Designing a nanobody against a sigma factor-like DNA-binding protein from Catenibacterium

The problem at this site is that charged and greasy groups sit close together. Its helices carry several glutamates, mixed with lysine, arginine, tyrosine and aliphatic side chains, and a binder has to cover the nonpolar parts without stranding the charges away from water. The target is a sigma factor-like helix-turn-helix DNA-binding protein from Catenibacterium, possibly just one domain of it. Every structure and outcome here is computed, and none is measured.

Target sequence: MTTDEVREYLKSYKIYKDRIEYIDNKVLNVHSIQYNKVIGRTSEPKSQNDYIMMKEECKKEMENIRNTINRVTTLKYRMALYYRYVDGLTEYDIADIMGMALRTIQRYEYKGIEELANILE

Starting nanobody: QVQLVESGGGLVQVGGSLRLSCVVSGSRFRVSIVGWYRQAPGKRREMVADIGVVGSTFYAGSVKGRFTISRDNAKKTSYLQMNNVKPEDTGVYYCRLGTDDGYWGQGTQVTVSS

In silico complex, binder last:
Amino acid sequence: MTTDEVREYLKSYKIYKDRIEYIDNKVLNVHSIQYNKVIGRTSEPKSQNDYIMMKEECKKEMENIRNTINRVTTLKYRMALYYRYVDGLTEYDIADIMGMALRTIQRYEYKGIEELANILE
Amino acid sequence: QVQLVESGGGLVQVGGSLRLSCVVSGSRFRVSIVGWYRQAPGKRREMVADIGVVGSTFYAGSVKGRFTISRDNAKKTSYLQMNNVKPEDTGVYYCRLGTDDGYWGQGTQVTVSS
Repeated sequence: MTTDEVREYLKSYKIYKDRIEYIDNKVLNVHSIQYNKVIGRTSEPKSQNDYIMMKEECKKEMENIRNTINRVTTLKYRMALYYRYVDGLTEYDIADIMGMALRTIQRYEYKGIEELANILE
Repeated sequence: QVQLVESGGGLVQVGGSLRLSCVVSGSRFRVSIVGWYRQAPGKRREMVADIGVVGSTFYAGSVKGRFTISRDNAKKTSYLQMNNVKPEDTGVYYCRLGTDDGYWGQGTQVTVSS
């Protein structure tokens, strides 16, 4: 794979994380509406089960991405990628947490992505 | 260079079925989310469905149970099977590959006649 392909794949983690948050907010709204307006008329638990299944689909994609990052053998490269793509931290925050210069964090991310590009087929 | 070409649009009667295809040329297909979007006249483009790298699917509430998204990595193609179509499904359907800087196709018109 190319490094650009690897970055595209890792960036998708945020999509699924945001989707879980969206689904959680939608469940809260559906419960509120159903409780206030629909209690005596219909019981449609289908929307609750649907949201549970949709979240499980997101978790499968996220797990695959985490497992991919875990294939990076160099610990500090793996940590930088995990902070960046799974935890969603800025490079400034990562640099602060790891006690490194910003440019060093950027290099760790690049090297981690390079390792993945060489491993993934 | 990534290019997306949608096909399979046309006129369909209410309650009928239609299958859209999106063929992707170039790299990235296997590692990207594939999405289908639509834009009705006078409305904003809206997400219809997407399918992830490991095959997980996500549908807009208005099409859930009626539409099915799929992907074939060997053919670099995504399909949108539209069943039991409604007048509200009329619009231009677009395929999207990837995330925030993703690629779009040219669109294919779907018109549901009542």

Numbering runs sequentially along each chain and follows no antibody scheme. In the starting model, the binder's CDR1 lies over the target's Met1, Glu5, Ile15 and Tyr16. CDR2 reaches the target's Tyr9, Arg19 and the helix bearing Glu57 and Glu61, while CDR3 meets the target's Glu8, Lys11 and Ser12. Each candidate is made from the incumbent, the best design so far, and compared with it. Substitutions are always in the binder.

Asp50Glu, in CDR2, gives a better predicted binder. Both acids form a salt bridge with the target's Arg19, but glutamate is one methylene longer, which may let the pair meet with less strain. The neighbours adjust too: the binder's Ser56 gains a hydrogen bond to the target's Glu57, and the binder's Phe58 leaves the target's Met54 for Tyr16 and Glu57. This candidate becomes the incumbent.

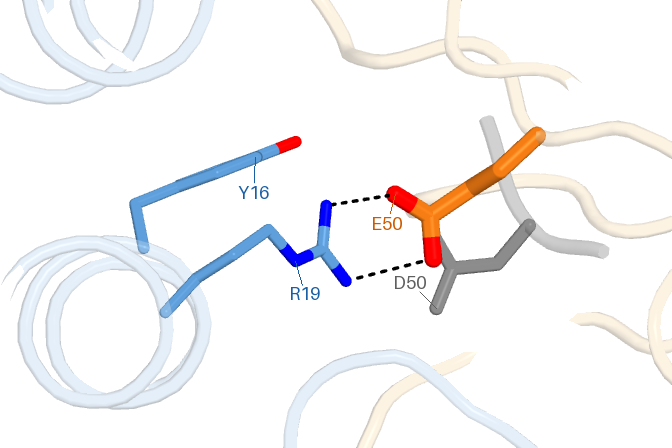
Asp50Glu with the target's Tyr16 and Arg19; in the close-ups the old side chain is gray, the new one orange and the target's residues blue. In every panel, a dashed line is a polar contact in that particular model; the text goes by what most predictions agree on, which may be fewer bonds.

Arg30Ile, in CDR1, outperforms the incumbent in silico. The arginine donates a hydrogen bond to the backbone of the target's Glu121, whereas the isoleucine has no consistent partner, and the binder's Thr99 also slips off the target's Ile15. The contacts do not explain the gain. The substitution is carried forward alongside Glu50.

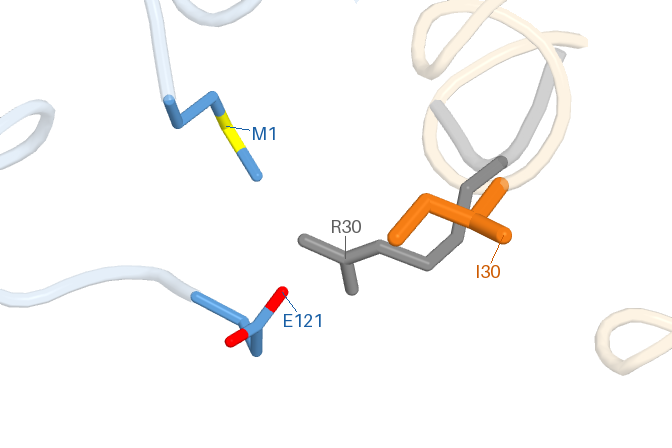
Arg30Ile with the target's Met1 and Glu121.

Thr57Asp, in CDR2, is expected to hurt badly. The threonine only grazes the target's Glu57, and the aspartate puts a negative charge near that same carboxylate. Repulsion is the likely cause, a reminder that a position with little direct contact can still feel the target's charge. Thr57 stays.

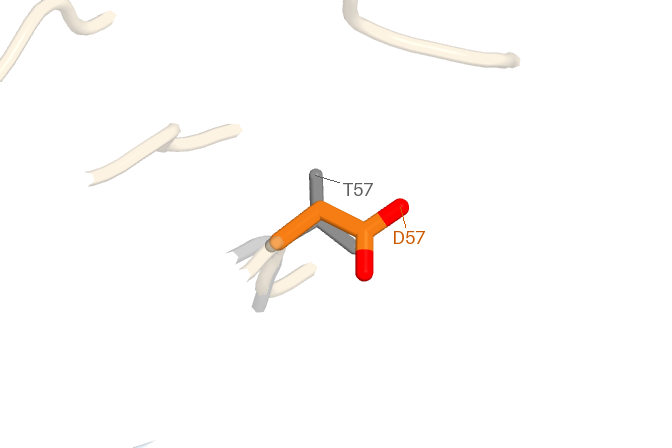
Thr57Asp, with no target residue close enough to be drawn.

Arg28Gln/Ile33Pro, both in CDR1, makes a far poorer predicted binder. Arg28 has a salt bridge to the target's Glu8 in the incumbent, while glutamine merely brushes the target's Glu5. Ile33 rests against the target's Ser12, Ile15 and Tyr16, and proline keeps only a faint touch on Tyr16. The binder's Thr99 regains the target's Ile15 but loses its backbone hydrogen bond to Glu8. Lost charge pairing, lost packing and proline's backbone restriction could all contribute, and the pair is dropped.

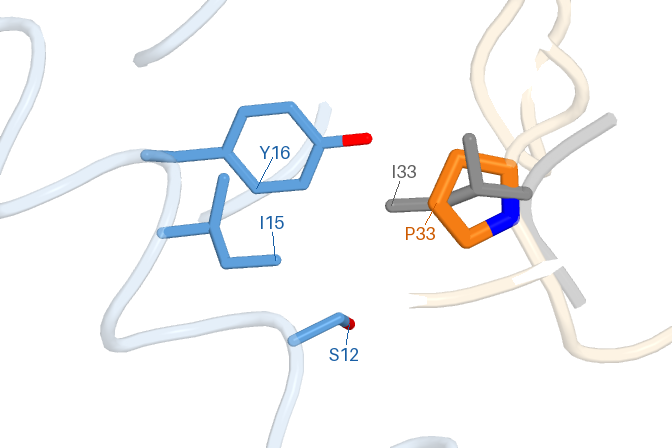
Ile33Pro with the target's Ser12, Ile15 and Tyr16.

With Thr99Asn, in CDR3, predicted binding is essentially unchanged. Threonine hydrogen-bonds to the target's Glu8 through both backbone and side chain, and lies against Glu8 and Ser12. Asparagine keeps the backbone bond, points its side chain at the backbone of Glu8 and adds contact with the target's Lys11. The binder's Arg28 and Ser32 also gain contacts with that glutamate. Either small polar residue seems adequate, so the incumbent stands.

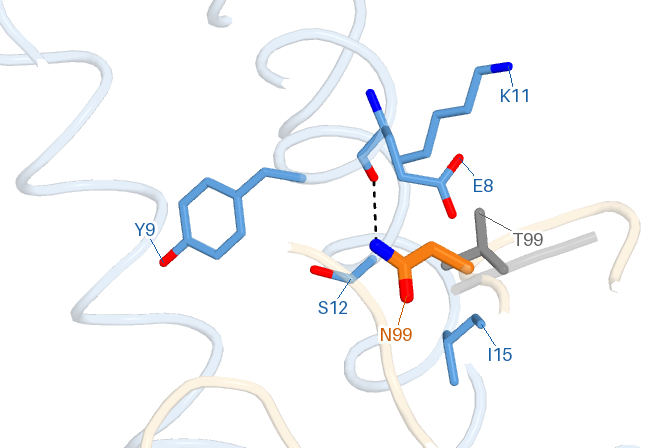
Thr99Asn with the target's Glu8, Tyr9, Lys11, Ser12 and Ile15.

Ile33Gly/Ser56Gly, spanning CDR1 and CDR2, underperforms by a wide margin in silico. No reliable bound arrangement emerges, so only the old contacts can be described. Ile33 supplies packing around the target's Tyr16, and Ser56 hydrogen-bonds to the target's Glu57 and Glu61. Glycine removes both side chains and makes the backbone more flexible, though the blame cannot be divided between the two positions. Neither substitution is kept.

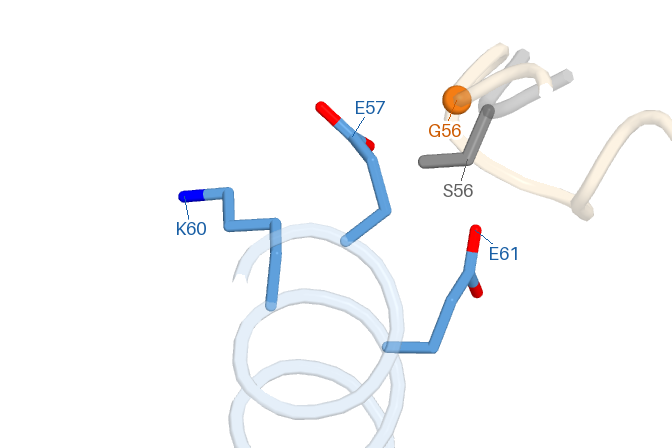
Ser56Gly with the target's Glu57, Lys60 and Glu61.

Arg28Gly/Val31Thr, in CDR1, is expected to hurt severely. Position 28 gives up its salt bridge to the target's Glu8 and has only a backbone hydrogen bond to Glu5. Valine at 31 covers the target's Met1 and Glu5, while the similarly shaped but more polar threonine touches Met1 alone. The binder's Thr99 picks up the target's Ile15. Thinner coverage of the target's N-terminal end is a plausible cause, and the candidate is discarded.

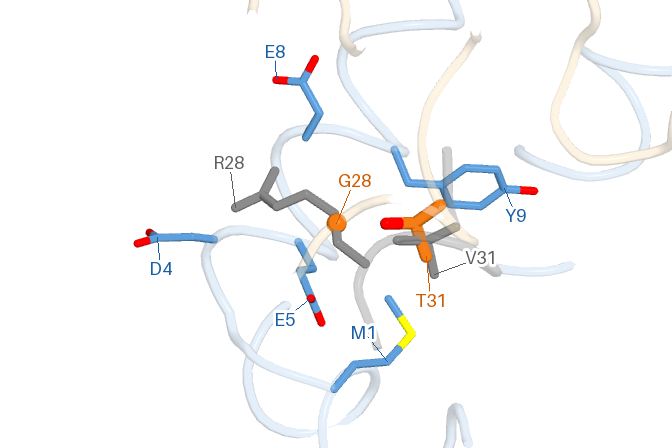
Arg28Gly/Val31Thr with the target's Met1, Asp4, Glu5, Glu8 and Tyr9.

Gly52Asn, in CDR2, yields a much poorer predicted binder. Glycine scarcely meets the target's Tyr16 and Glu61, and asparagine hydrogen-bonds to both, but the whole nanobody shifts. The binder's Val54 and Phe58 find new contacts, while in CDR1 Ser27 loses the target's Glu5, Val31 loses Met1 and Ile33 loses Ser12. There is probably no room for this side chain in the original arrangement, so its hydrogen bonds come at the expense of another loop. Gly52 remains.

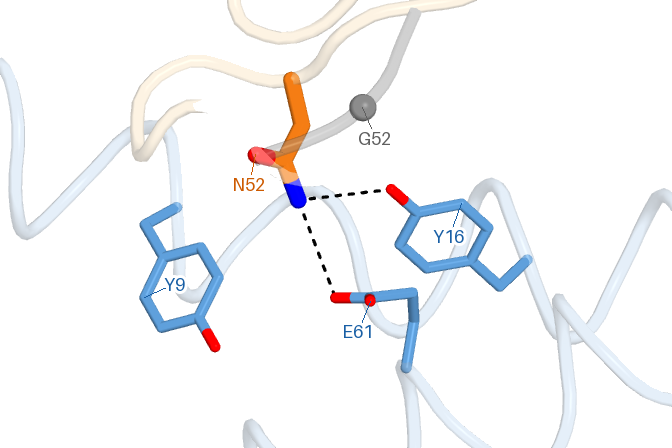
Gly52Asn with the target's Tyr9, Tyr16 and Glu61.

Arg28Tyr, in CDR1, performs about level with the incumbent in silico. The salt bridge to the target's Glu8 gives way to a ring lying across the target's Asp4, Glu5 and Glu8, plus a backbone hydrogen bond to Glu5. The binder's Ser27 loses its bond to Glu5, and its Thr99 gains contact with the target's Ile15. Positive charge at 28 thus appears dispensable when broad packing replaces it. With no gain, the incumbent is retained.

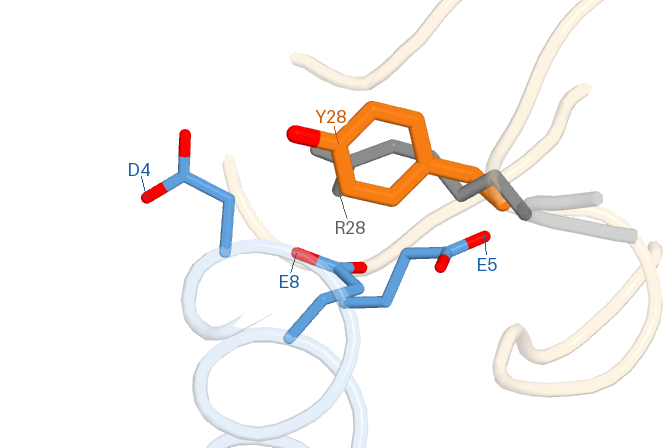
Arg28Tyr with the target's Asp4, Glu5 and Glu8.

Asp100Ile, in CDR3, is expected to hurt a great deal. Aspartate forms a salt bridge with the target's Lys11. Isoleucine can lean on the lysine but offers nothing to its charged tip, so here nonpolar contact seems a poor exchange for an ion pair. Asp100 is kept.

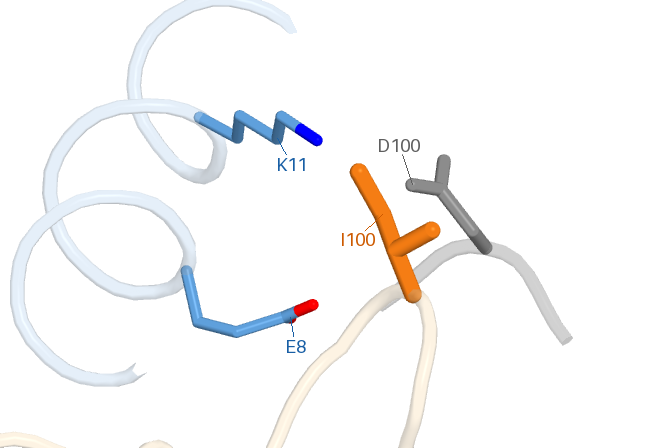
Asp100Ile with the target's Glu8 and Lys11.

Ser56Thr, in CDR2, falls far short of the incumbent in silico, and the complex can no longer be modelled with confidence. Serine nestles against the target's Glu57 and Glu61, bonding to both side chains and to the backbone of Glu57. Threonine keeps the hydroxyl and adds just a methyl group, which suggests that the space is too tight for branching or that the hydroxyl is turned away from its partners. The serine stays.

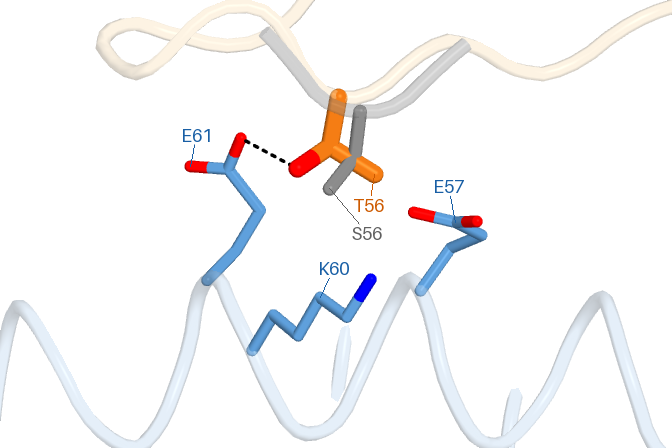
Ser56Thr with the target's Glu57, Lys60 and Glu61.

Val54Lys, also in CDR2, is a far poorer predicted binder. Valine sits against the target's Glu61 and Asn64. Lysine retains the backbone hydrogen bond to Glu61 and the contact with Asn64, but it stops packing on Glu61 and forms no salt bridge, and the binder's Val53 loses its own backbone bond to that glutamate. The long, charged side chain apparently disturbs the loop's fit, so it is not adopted.

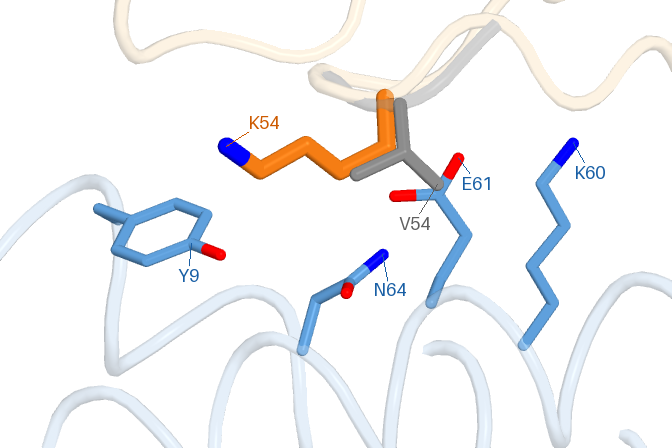
Val54Lys with the target's Tyr9, Lys60, Glu61 and Asn64.

Phe58Ile/Thr99Arg, in CDR2 and CDR3, underperforms heavily in silico and leaves no trustworthy model of the complex. In the incumbent, the Phe58 ring spans the target's Tyr16, Glu57 and Cys58, and Thr99 fits against the target's Glu8 and Ser12. Isoleucine may cover too little, or arginine may be too bulky and too near the target's Lys11. The pair cannot tell us which, and both are set aside.

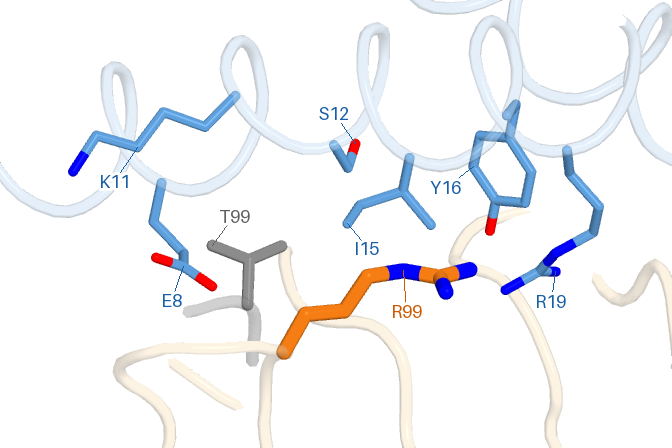
Thr99Arg, laid onto the incumbent's pose, with the target's Glu8, Lys11, Ser12, Ile15, Tyr16 and Arg19.

Ile33Val, in CDR1, is expected to hurt greatly, and its placement on the target is uncertain. Valine is only one carbon smaller than the isoleucine that reaches the target's Ser12, Ile15 and Tyr16. As a lone substitution, it suggests that the full length of Ile33 matters, which also fits the proline and glycine candidates. The incumbent is unchanged.

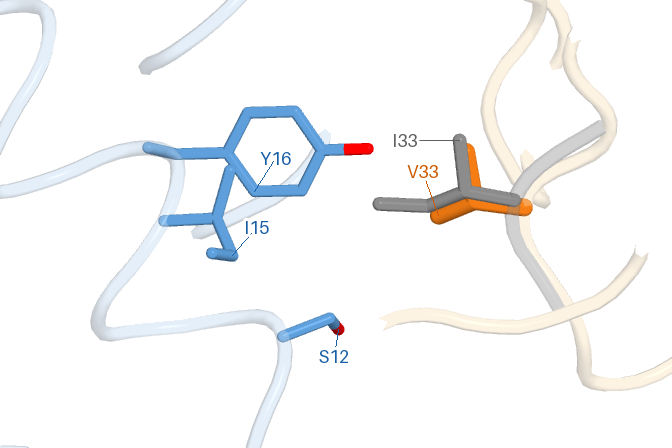
Ile33Val with the target's Ser12, Ile15 and Tyr16.

Arg28His/Val31Leu, in CDR1, is expected to help. Histidine gives up the salt bridge to the target's Glu8, but settles against Met1 and Glu5 and hydrogen-bonds to Glu5 through both ring and backbone. Leucine keeps the contact with the target's Met1 and trades Glu5 for Tyr9, a more natural partner for a hydrocarbon. In CDR3, Thr99 gains the target's Ile15 while losing Ser12 and its backbone bond to Glu8, and the binder's Asp101 comes close to the like charge of Glu8. A snugger CDR1 may outweigh these costs, though neither substitution can be credited alone. Both enter the incumbent.

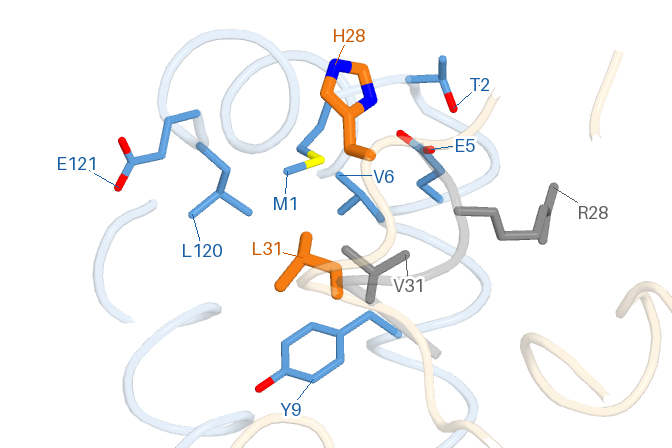
Arg28His/Val31Leu with the target's Met1, Thr2, Glu5, Val6, Tyr9, Leu120 and Glu121.

Val53Thr, in CDR2, produces a poorer predicted binder. Both residues touch the target's Tyr9 and bond to its Glu61 through the backbone, and threonine adds a side-chain hydrogen bond to Glu61. That bond probably fails to repay the cost of taking a hydroxyl out of water and placing it by the tyrosine ring. Val53 is retained.

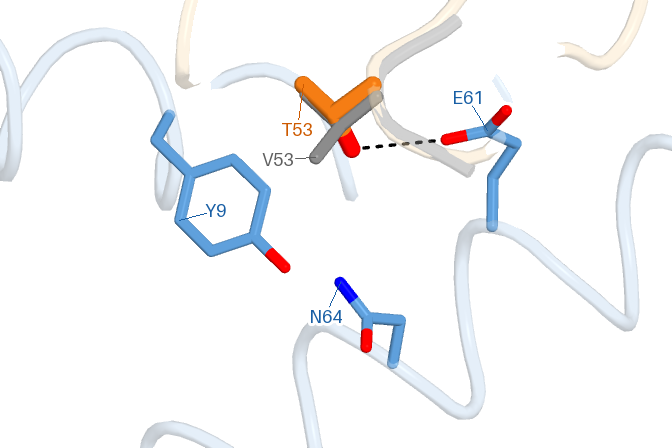
Val53Thr with the target's Tyr9, Glu61 and Asn64.

Ser27Asn, in CDR1, is expected neither to help nor to hurt. Asparagine preserves the hydrogen bond to the target's Glu5 and adds some packing there, while the binder's Thr99 recovers the target's Ser12. Either hydrogen-bond donor seems to serve, and the incumbent keeps its serine.

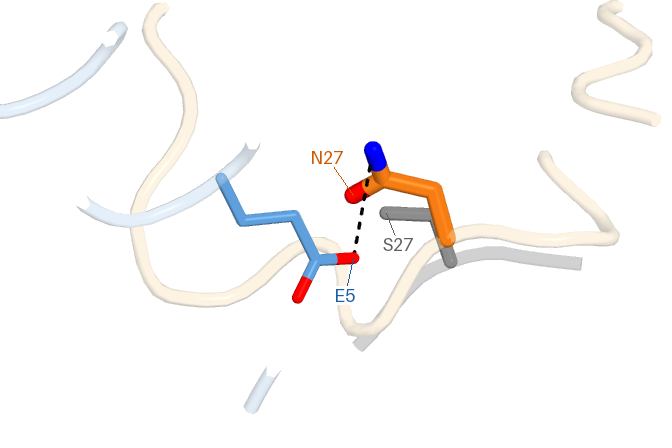
Ser27Asn with the target's Glu5.

Val54Leu/Ser56Gly, in CDR2, underperforms sharply in silico. Leucine makes the same contacts as valine, with the target's Lys60, Glu61 and Asn64. Glycine keeps only the backbone bond to Glu61 from serine's network. The binder's Thr57 gains a backbone bond to the target's Glu57, and its Phe58 slides from the target's Tyr16, Glu57 and Cys58 to Arg19 and Met54. The missing hydroxyl is the natural suspect, although leucine is not tested alone. The pair is dropped.

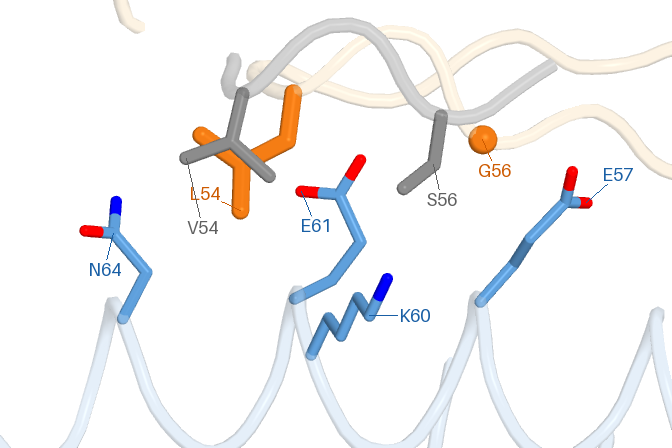
Val54Leu/Ser56Gly with the target's Glu57, Lys60, Glu61 and Asn64.

The best design overall carries Arg28His/Arg30Ile/Val31Leu/Asp50Glu. It is a far better predicted binder than the starting nanobody, and its interface is modelled with confidence. In this model the binder's Ile30 rests on the target's Met1, its Asp101 pairs with the target's Lys11, and its framework Lys64 pairs with the target's Asp50.

Final nanobody: QVQLVESGGGLVQVGGSLRLSCVVSGSHFILSIVGWYRQAPGKRREMVAEIGVVGSTFYAGSVKGRFTISRDNAKKTSYLQMNNVKPEDTGVYYCRLGTDDGYWGQGTQVTVSS

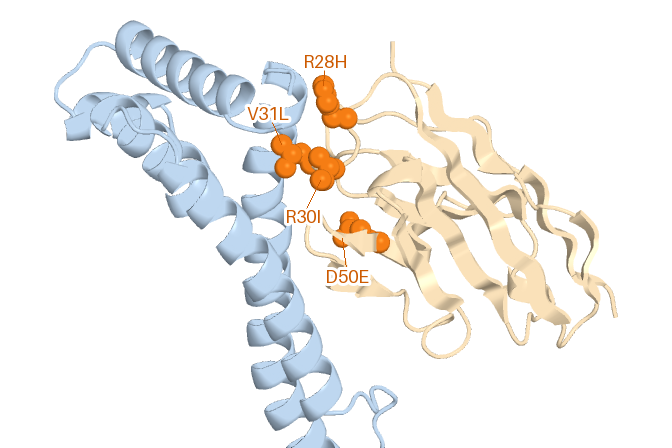
The whole final complex, with the target in pale blue, the binder in pale orange and the side chains that differ from the start as orange spheres.

For this target, the predictions favor a CDR2 that fits closely around the target's Glu57 and Glu61. That means glycine at binder position 52, nonpolar valines at 53 and 54, and serine at 56, with the Phe58 ring left against the target's Tyr16 and Ile33 of CDR1 at full length. They favor acids facing the target's basic residues, namely glutamate at 50 for Arg19 and aspartate at 100 for Lys11. Over the target's Met1, Glu5 and Tyr9, they prefer histidine at 28 together with leucine at 31, and isoleucine over arginine at 30. Positions 27 and 99 accept more than one small polar side chain.

The changes to avoid, by the same predictions, are an acid at 57, a side chain at 52 that displaces the nanobody, branching at 56, shortening at 33, and polar or charged replacements for the two CDR2 valines. An extra hydrogen bond is not enough reason for a substitution here, since the models appear to care more about preserving the fit around it.